# Side-chain changes in a minibinder against a Shewanella BRCT domain

The site on this BRCT domain-containing protein from Shewanella offers few large hydrophobic side chains. Its loops and helices instead present glycine, alanine, small polar residues and several positive charges. An 80-residue minibinder must fit this surface while replacing the hydrogen bonds that these groups would otherwise make with water. All structures and outcomes here are computed predictions, and none comes from a binding measurement.

Target sequence: MEPLEPLTVQGSSIRGLNHVFTGKMQQNRNAMSAKAESLGANVQNGVSGTTDYLVIGENVGATKLNAAKAKGTKVITEAEYEQMIG

Starting binder sequence: MTKEEIRALAEAYVRDSLNDWPDEKNPEKLLRIVGEAATATTMAILSATVPPTEEGIRQMRSDVGAVATPAVEILARKLQ

Predicted complex (target, then binder):
């Protein structure tokens, strides 16, 4: 019998959410991906219908931005993302 | 899609994927990244406008493959 509340990672605002990182970031891409996964999030390589956030840096290409517009995916900056995860 | 449109989009996926992973040196990883990006992203764009009929979904999947394959091939040539 499973408990009424699922077991969760304490303090993770991004747990279970799907993220795509795009553009030039201040942080190393592998480090950002590993941290997001350690917080319980999923990192995707392309924007899909299940993508919750597109996290943008600088010099962002059109392909992922166009998909985010088409699907209504939320677009946030690297700084906004870092604030969210605290 | 015309042959020219397919090539332009495939080149855009290669450019955007390399820009997203500027420090990645493993060619097999980069090829996987561009293939996944082209597949997922093209599917997302097309699914926003294509009716969810059996025929529409089939055409959409065909169009996705037609873009993703040359995207991987273009990158493979650049990595030689």
């Amino acid at each position: 019998m499973e408990p009424l509340e699922p077991l969760t990672v304490q303090g993770s605002s991004i747990r279970g959410l799907n993220h795509v990182f795009t553009g030039k970031m201040q942080q190393n891409r592998n480090a950002m991906s590993a941290k997001a996964e350690s917080l319980g999030a999923n990192v995707q390589n392309g924007v899909s219908g299940t993508t919750d956030y597109l996290v943008i840096g600088e010099n962002v290409g059109a392909t992922k931005l166009n998909a985010a517009k088409a699907k209504g995916t939320k677009v946030i900056t690297e700084a906004e993302y870092e604030q969210m995860i605290g | 899609m015309t042959k020219e449109e397919i090539r332009a989009l495939a080149e855009a996926y290669v450019r955007d994927s390399l820009n997203d992973w500027p420090d990645e040196k493993n060619p097999e990883k980069l090829l996987r990244i561009v293939g996944e990006a082209a597949t997922a992203t093209t599917m997302a764009i097309l699914s926003a406008t294509v009716p969810p009929t059996e025929e529409g979904i089939r055409q959409m999947r065909s169009d996705v493959g037609a873009v993703a394959t040359p995207a991987v091939e273009i990158l493979a040539r650049k990595l030689q």

The binder meets the target through its first two helices and the loop between them. Each variant is built from and compared with the best design so far, called the reference. Changes always refer to the binder, and target residues are marked as such.

## D16E and M43Y

Benchmarked against the starting design, the D16E/M43Y variant ranks higher for predicted binding and becomes the reference. In helix 1, the longer E16 keeps the aspartate's hydrogen bonds to the backbone of target A62 and T63 and to the T63 side chain. Position 43 in helix 2 stays off the interface, while binder T41 gains contact with target K64. Neither change can be credited alone.

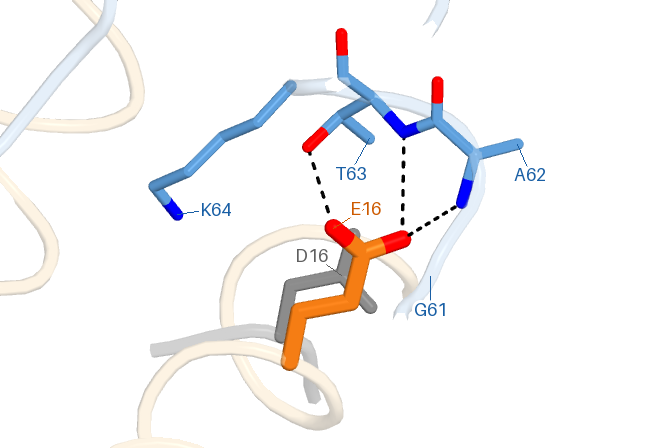
D16E beside target G61, A62, T63 and K64, with the old side chain gray, the new one orange and target residues blue. Dashes in these pictures mark polar contacts in a single prediction; the text counts only contacts that most of the models share.

## Y13F and W21Y

The Y13F/W21Y variant is predicted to bind the target far worse and is discarded. In the reference, Y13 in helix 1 rests against target T63, and W21 in the loop against target R29. Both replacements remain aromatic, yet the variant cannot be placed reliably, so its contacts offer no explanation.

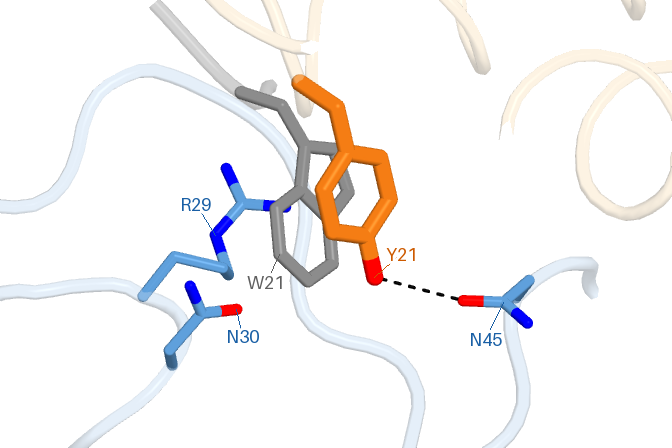
W21Y with target R29, N30 and N45.

## E16I, N19S and I33L

When E16I, N19S and I33L are introduced, predicted binding declines sharply, and the reference stands. No dependable complex emerges. Isoleucine cannot accept the hydrogen bonds that E16 receives from target A62 and T63, a plausible cause. Serine also shortens N19, which bonds to the backbone of target N59, while I33 only grazes target N45.

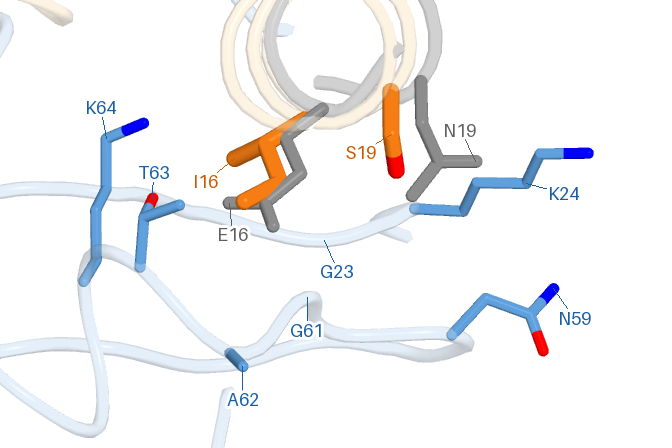
E16I and N19S overlaid on the reference pose, near target G23, K24, N59 and G61 to K64.

## E16S, A44G and A48L

The E16S/A44G/A48L variant ranks far below the reference for predicted binding and is dropped. Its position on the target is uncertain. Serine lacks the charge and reach of E16. In helix 2, glycine removes the methyl group that meets target S48 and K71, and leucine adds bulk where A48 meets target A70. Any of these could contribute.

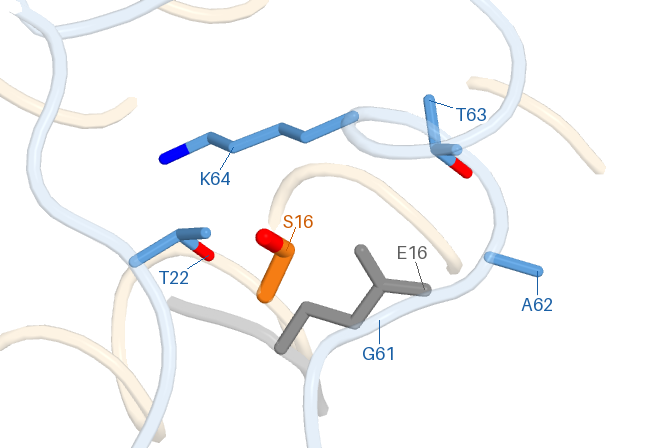
E16S with target T22 and G61 to K64.

## T41M, A44N and I45K

The T41M/A44N/I45K variant is expected to bind far worse and is not kept. It yields no trustworthy arrangement. In the reference, T41 hydrogen-bonds to the backbone of target V47, a role that methionine suits poorly. Asparagine enlarges the small A44, and lysine puts a charge where I45 lies against target N66 and A67.

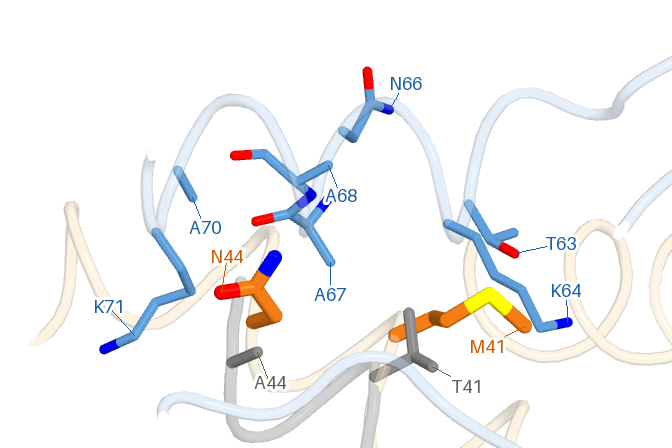
T41M and A44N overlaid on the reference pose, near target T63, K64, N66, A67, A68, A70 and K71.

## A8E, S17T and W21Y

With A8E, S17T and W21Y, predicted binding improves, and this variant becomes the reference. Y21 lies against target R29 as tryptophan did, consistent with either ring suiting an arginine. Positions 8 and 17 in helix 1 make no lasting target contact. Elsewhere, binder E16 gains a salt bridge to target K64, and binder I33 settles against target N45. The gain cannot be assigned to one change, but tolerance of W21Y here casts suspicion on Y13F in the earlier pair.

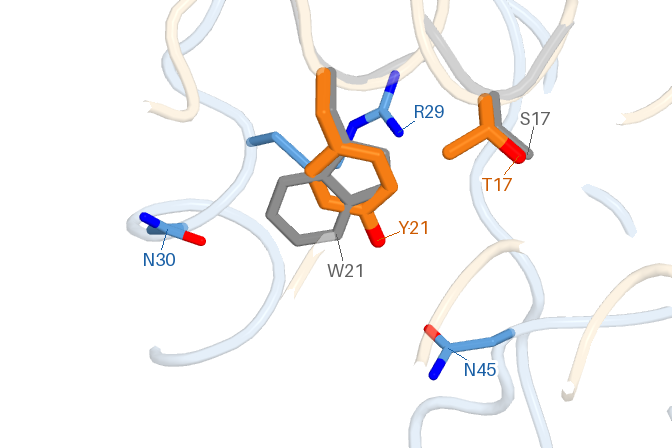
W21Y and S17T with target R29, N30 and N45.

## Y13N, D20W and A48F

Against the reference, the Y13N/D20W/A48F variant ranks far lower for predicted binding and is discarded. Its placement is unresolved. D20, late in helix 1, hydrogen-bonds to target T22 and the G23 backbone and pairs with target K64. A bulky, neutral tryptophan is unlikely to do the same. The other changes remove the ring beside target T63 and add one beside target A70.

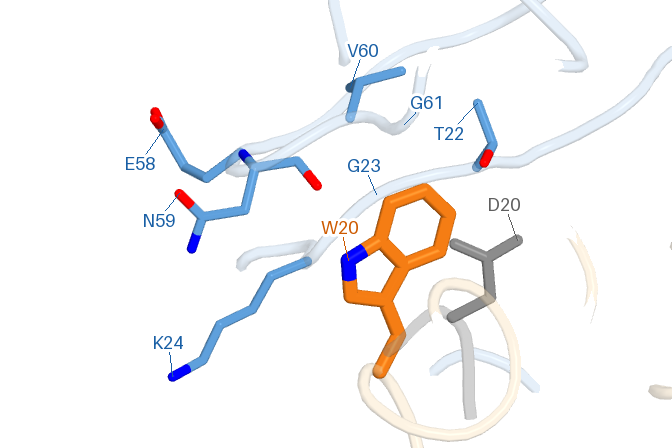
D20W overlaid on the reference pose, near target T22 to K24 and E58 to G61.

## T41D and R61Y

The T41D/R61Y variant is predicted to bind about as well, so the reference is unchanged. D41 keeps the hydrogen bond to the target V47 backbone, trades contact with target T63 for A67, and forms a salt bridge to target K64. Binder E16 and D20 both lose their bridges to that lysine, which may offset the gain. Position 61 in helix 3 stays off the interface.

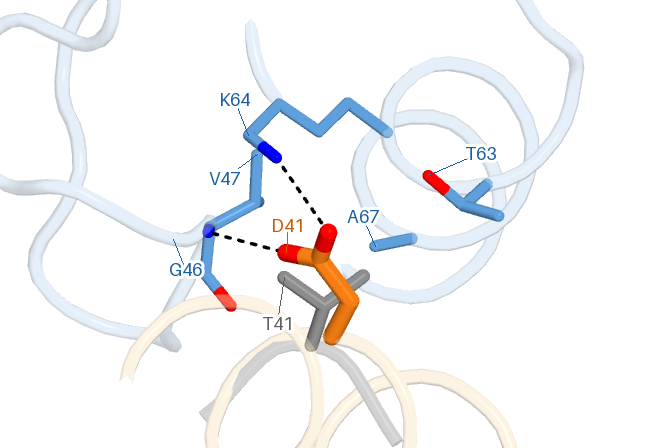
T41D with target G46, V47, T63, K64 and A67.

## Y13F and S47P

When Y13F and S47P are introduced, predicted binding falls steeply, and neither is kept. F13 still touches target T63, but P47 loses the serine's hydrogen bond to target K71. Binder T41, I45 and A48 also lose contact with target K64, N66 and A70, respectively, suggesting that proline disturbs helix 2. Y13F has now appeared in both a poorly placed variant and this one, although the contacts reveal no role for the tyrosine hydroxyl.

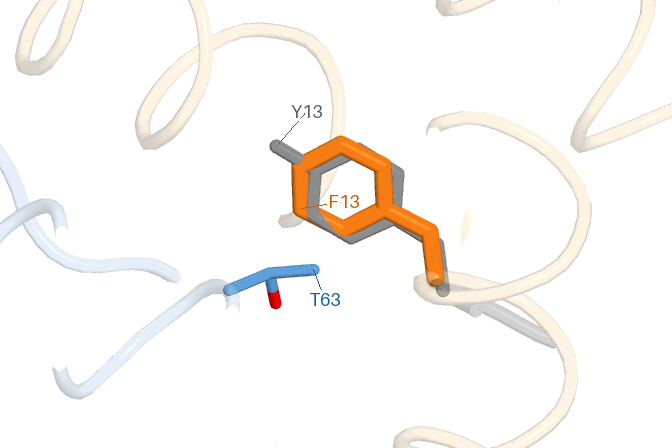
Y13F with target T63.

## K29N and T41L

The K29N/T41L variant ranks far lower for predicted binding and is set aside. It has no reliable docked position. Leucine cannot supply the side-chain hydrogen bond to the target V47 backbone that threonine and aspartate can. Asparagine may also be too short to reach target N30 as K29 does from helix 2.

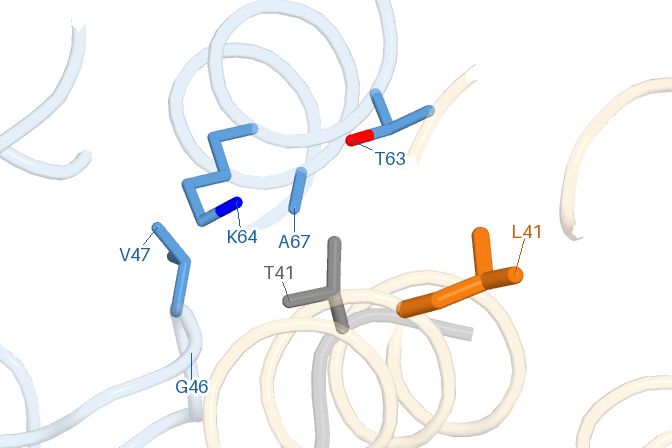
T41L overlaid on the reference pose, near target G46, V47, T63, K64 and A67.

## Y13E, D20V and A40L

The Y13E/D20V/A40L variant is expected to bind far worse, leaving the reference in place. The modelled complex is uncertain. Valine removes the carboxylate facing target T22 and G23, and glutamate replaces the ring against target T63. Leucine may not fit where A40 closely approaches target G46.

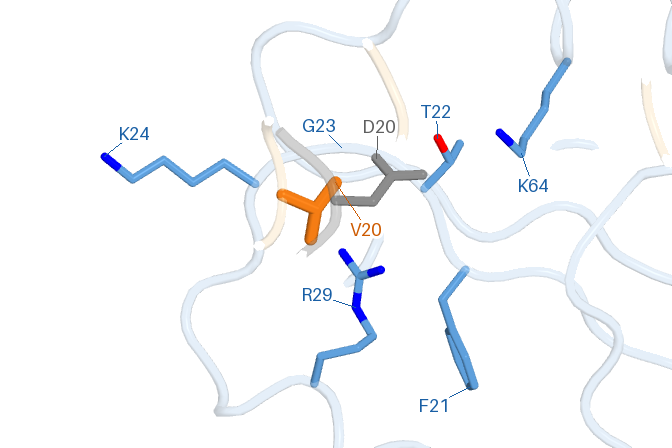
D20V overlaid on the reference pose, near target F21 to K24, R29 and K64.

## E16D, T41E and P70L

With E16D, T41E and P70L, predicted binding improves, and all three are carried forward. E41 keeps the hydrogen bond to the target V47 backbone, bridges to target K64, and lies along target G46, V47 and A67. Its extra methylene may let it fill this space better than aspartate. D16 retains the bonds to target A62 and T63, although positions 16 and 20 both give up their bridges to target K64. Position 70 in helix 3 stays off the interface. T41E has the clearest structural rationale, but its effect is not isolated.

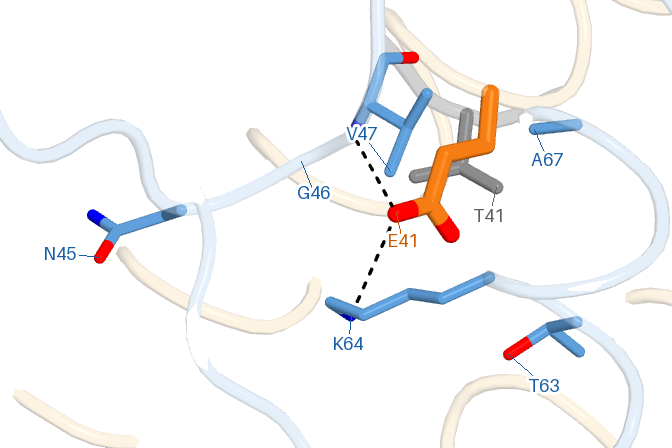
T41E with target N45, G46, V47, T63, K64 and A67.

## D16L and D20Y

Benchmarked against the new reference, the D16L/D20Y variant ranks far lower for predicted binding and is dropped. No convincing complex forms in the prediction. Both helix 1 carboxylates are gone, probably leaving backbone groups around target G23, A62 and T63 without partners.

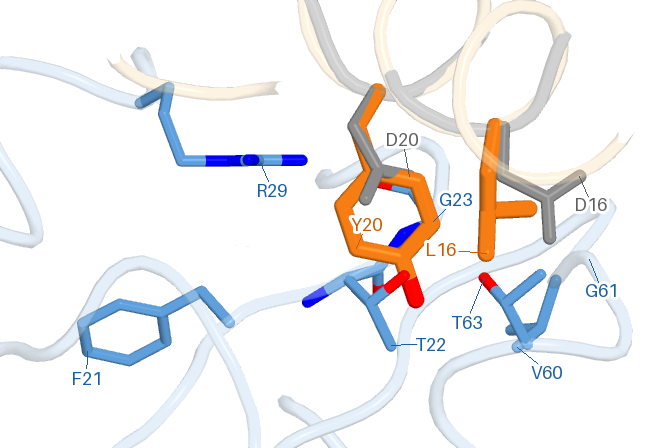
D20Y and D16L overlaid on the reference pose, near target F21 to G23, R29, V60, G61 and T63.

## N19S, R32K and E36T

The N19S/R32K/E36T variant is predicted to bind worse and is not retained. S19 only brushes target N59, losing the hydrogen bond to its backbone. In helix 2, T36 touches target N45 but lacks the glutamate's hydrogen bond, so both shorter side chains appear to fall short of their partners. Position 32 stays off the interface, and binder Y21 loses contact with target R29.

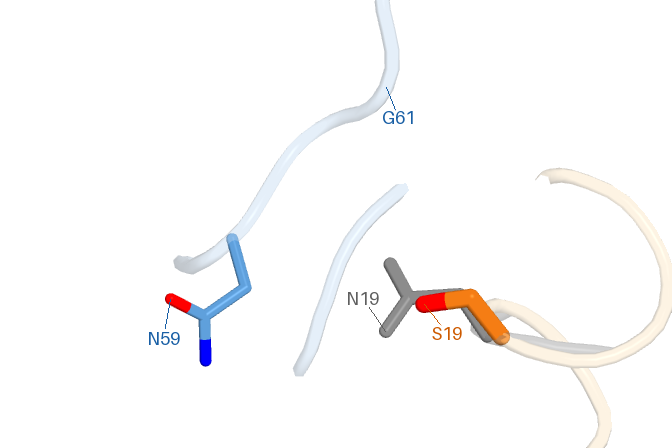
N19S with target N59 and G61.

## Y13E and A37G

When Y13E and A37G are introduced, predicted binding declines sharply, and the reference stands. E13 still meets target T63, and G37 loses only a glancing contact with target K64. Binder I45 leaves target A67, while binder D20 regains its bridge to target K64. These small shifts do not explain so large a loss, though glycine may destabilize helix 2 and glutamate may cover the threonine less well than a ring.

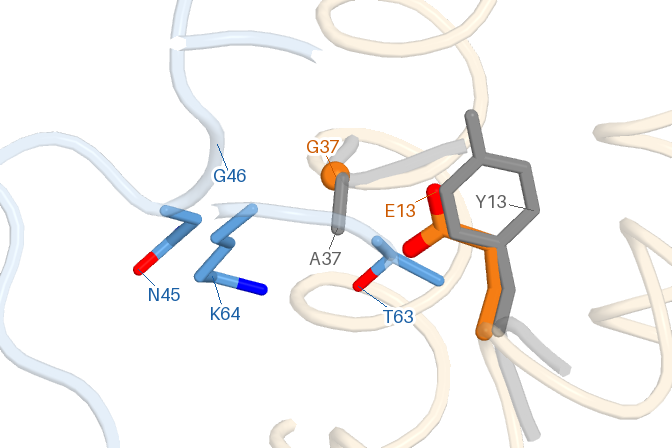
A37G and Y13E with target N45, G46, T63 and K64.

## D20T and E41F

The D20T/E41F variant ranks far lower for predicted binding and is discarded. It cannot be positioned with confidence. Phenylalanine can form neither the hydrogen bond to target V47 nor the salt bridge to target K64. Threonine remains polar but may be a poor substitute for a carboxylate beside target T22 and G23.

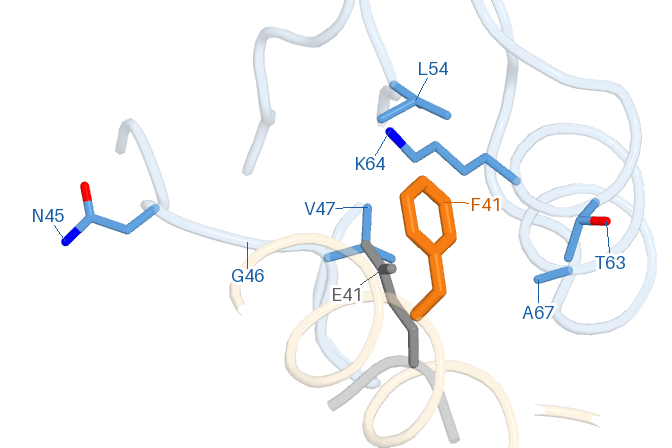
E41F with target N45, G46, V47, L54, T63, K64 and A67.

## D16L, I33M and S47T

The D16L/I33M/S47T variant is expected to bind far worse and is not kept. Its binding mode is undefined. The helix 2 changes, beside target N45 and K71, are fairly conservative. The likelier cause is the missing acid at position 16, as in every variant with a neutral residue there.

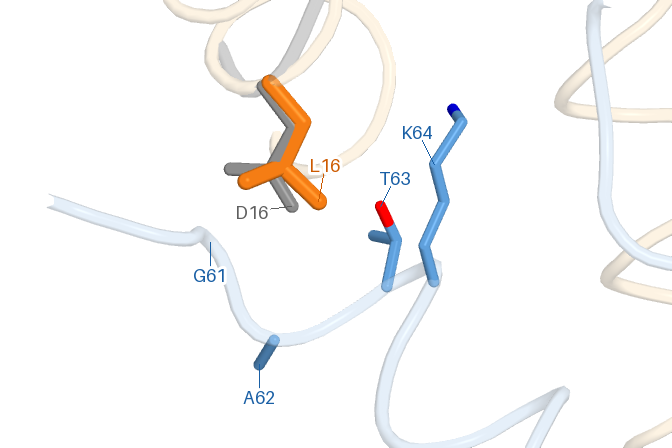
D16L overlaid on the reference pose, near target G61 to K64.

## D16E, N19P and I45K

With D16E, N19P and I45K, predicted binding drops steeply, and the reference is retained. E16 preserves the aspartate's contacts and was tolerated earlier, which points toward the other changes. P19 loses the hydrogen bond to target N59 and may distort helix 1. K45 no longer rests against target N66 and A67, and it brings positive charge toward a lysine-bearing target helix.

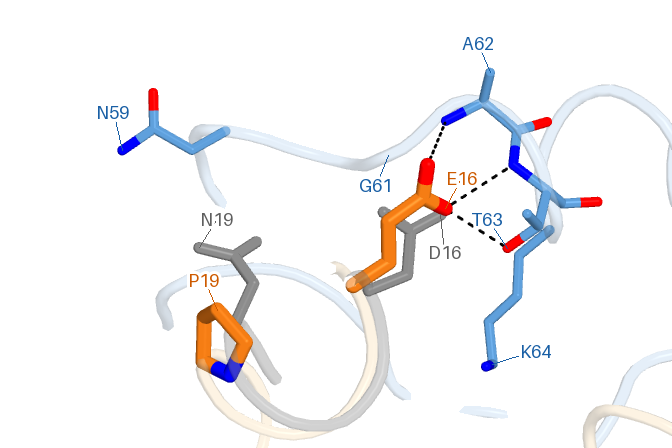
D16E and N19P with target N59 and G61 to K64.

## The final design

The best design overall is the reference established by E16D, T41E and P70L. It ranks far above the start for predicted binding, and its interface is modelled with confidence. It carries A8E, S17T, W21Y, T41E, M43Y and P70L, with position 16 back at aspartate.

Final binder sequence: MTKEEIRELAEAYVRDTLNDYPDEKNPEKLLRIVGEAATAETYAILSATVPPTEEGIRQMRSDVGAVATLAVEILARKLQ

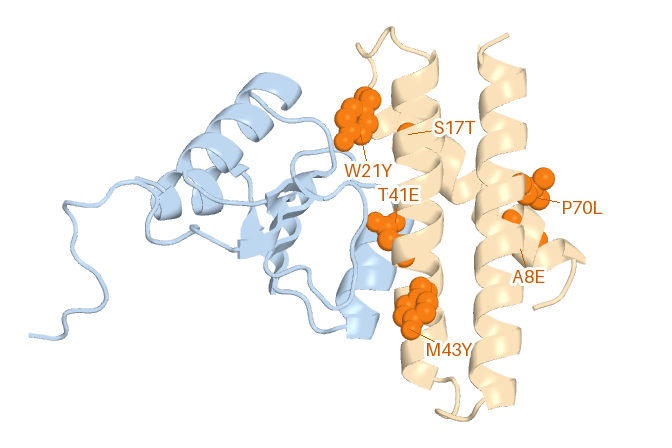
The final complex, with the target pale blue, the binder pale orange and side chains that differ from the start shown as orange spheres.

## What the predictions favor

The predictions favor polar anchors aimed at the target's backbone. Position 16 takes aspartate or glutamate against target A62 and T63, and position 20 keeps aspartate against target T22 and G23. Position 41 accepts threonine or an acid that bonds to target V47. The best design has glutamate there, which also pairs with target K64.

Around these anchors, binder N19, K29, E36 and S47 hydrogen-bond to target N59, N30, N45 and K71, respectively. The models favor tyrosine at 13 against target T63, an aromatic ring at 21 against target R29, and isoleucine at 45 against target N66 and A67. Alanines at 40 and 44 let helix 2 lie close to the target.

The changes to avoid are hydrophobic replacements at 16, 20 or 41, replacement of Y13, lysine at 45, added bulk at the interface alanines, and proline or glycine in the contacting helices. Because every variant combines changes, these preferences are inferred from recurring patterns and modelled contacts.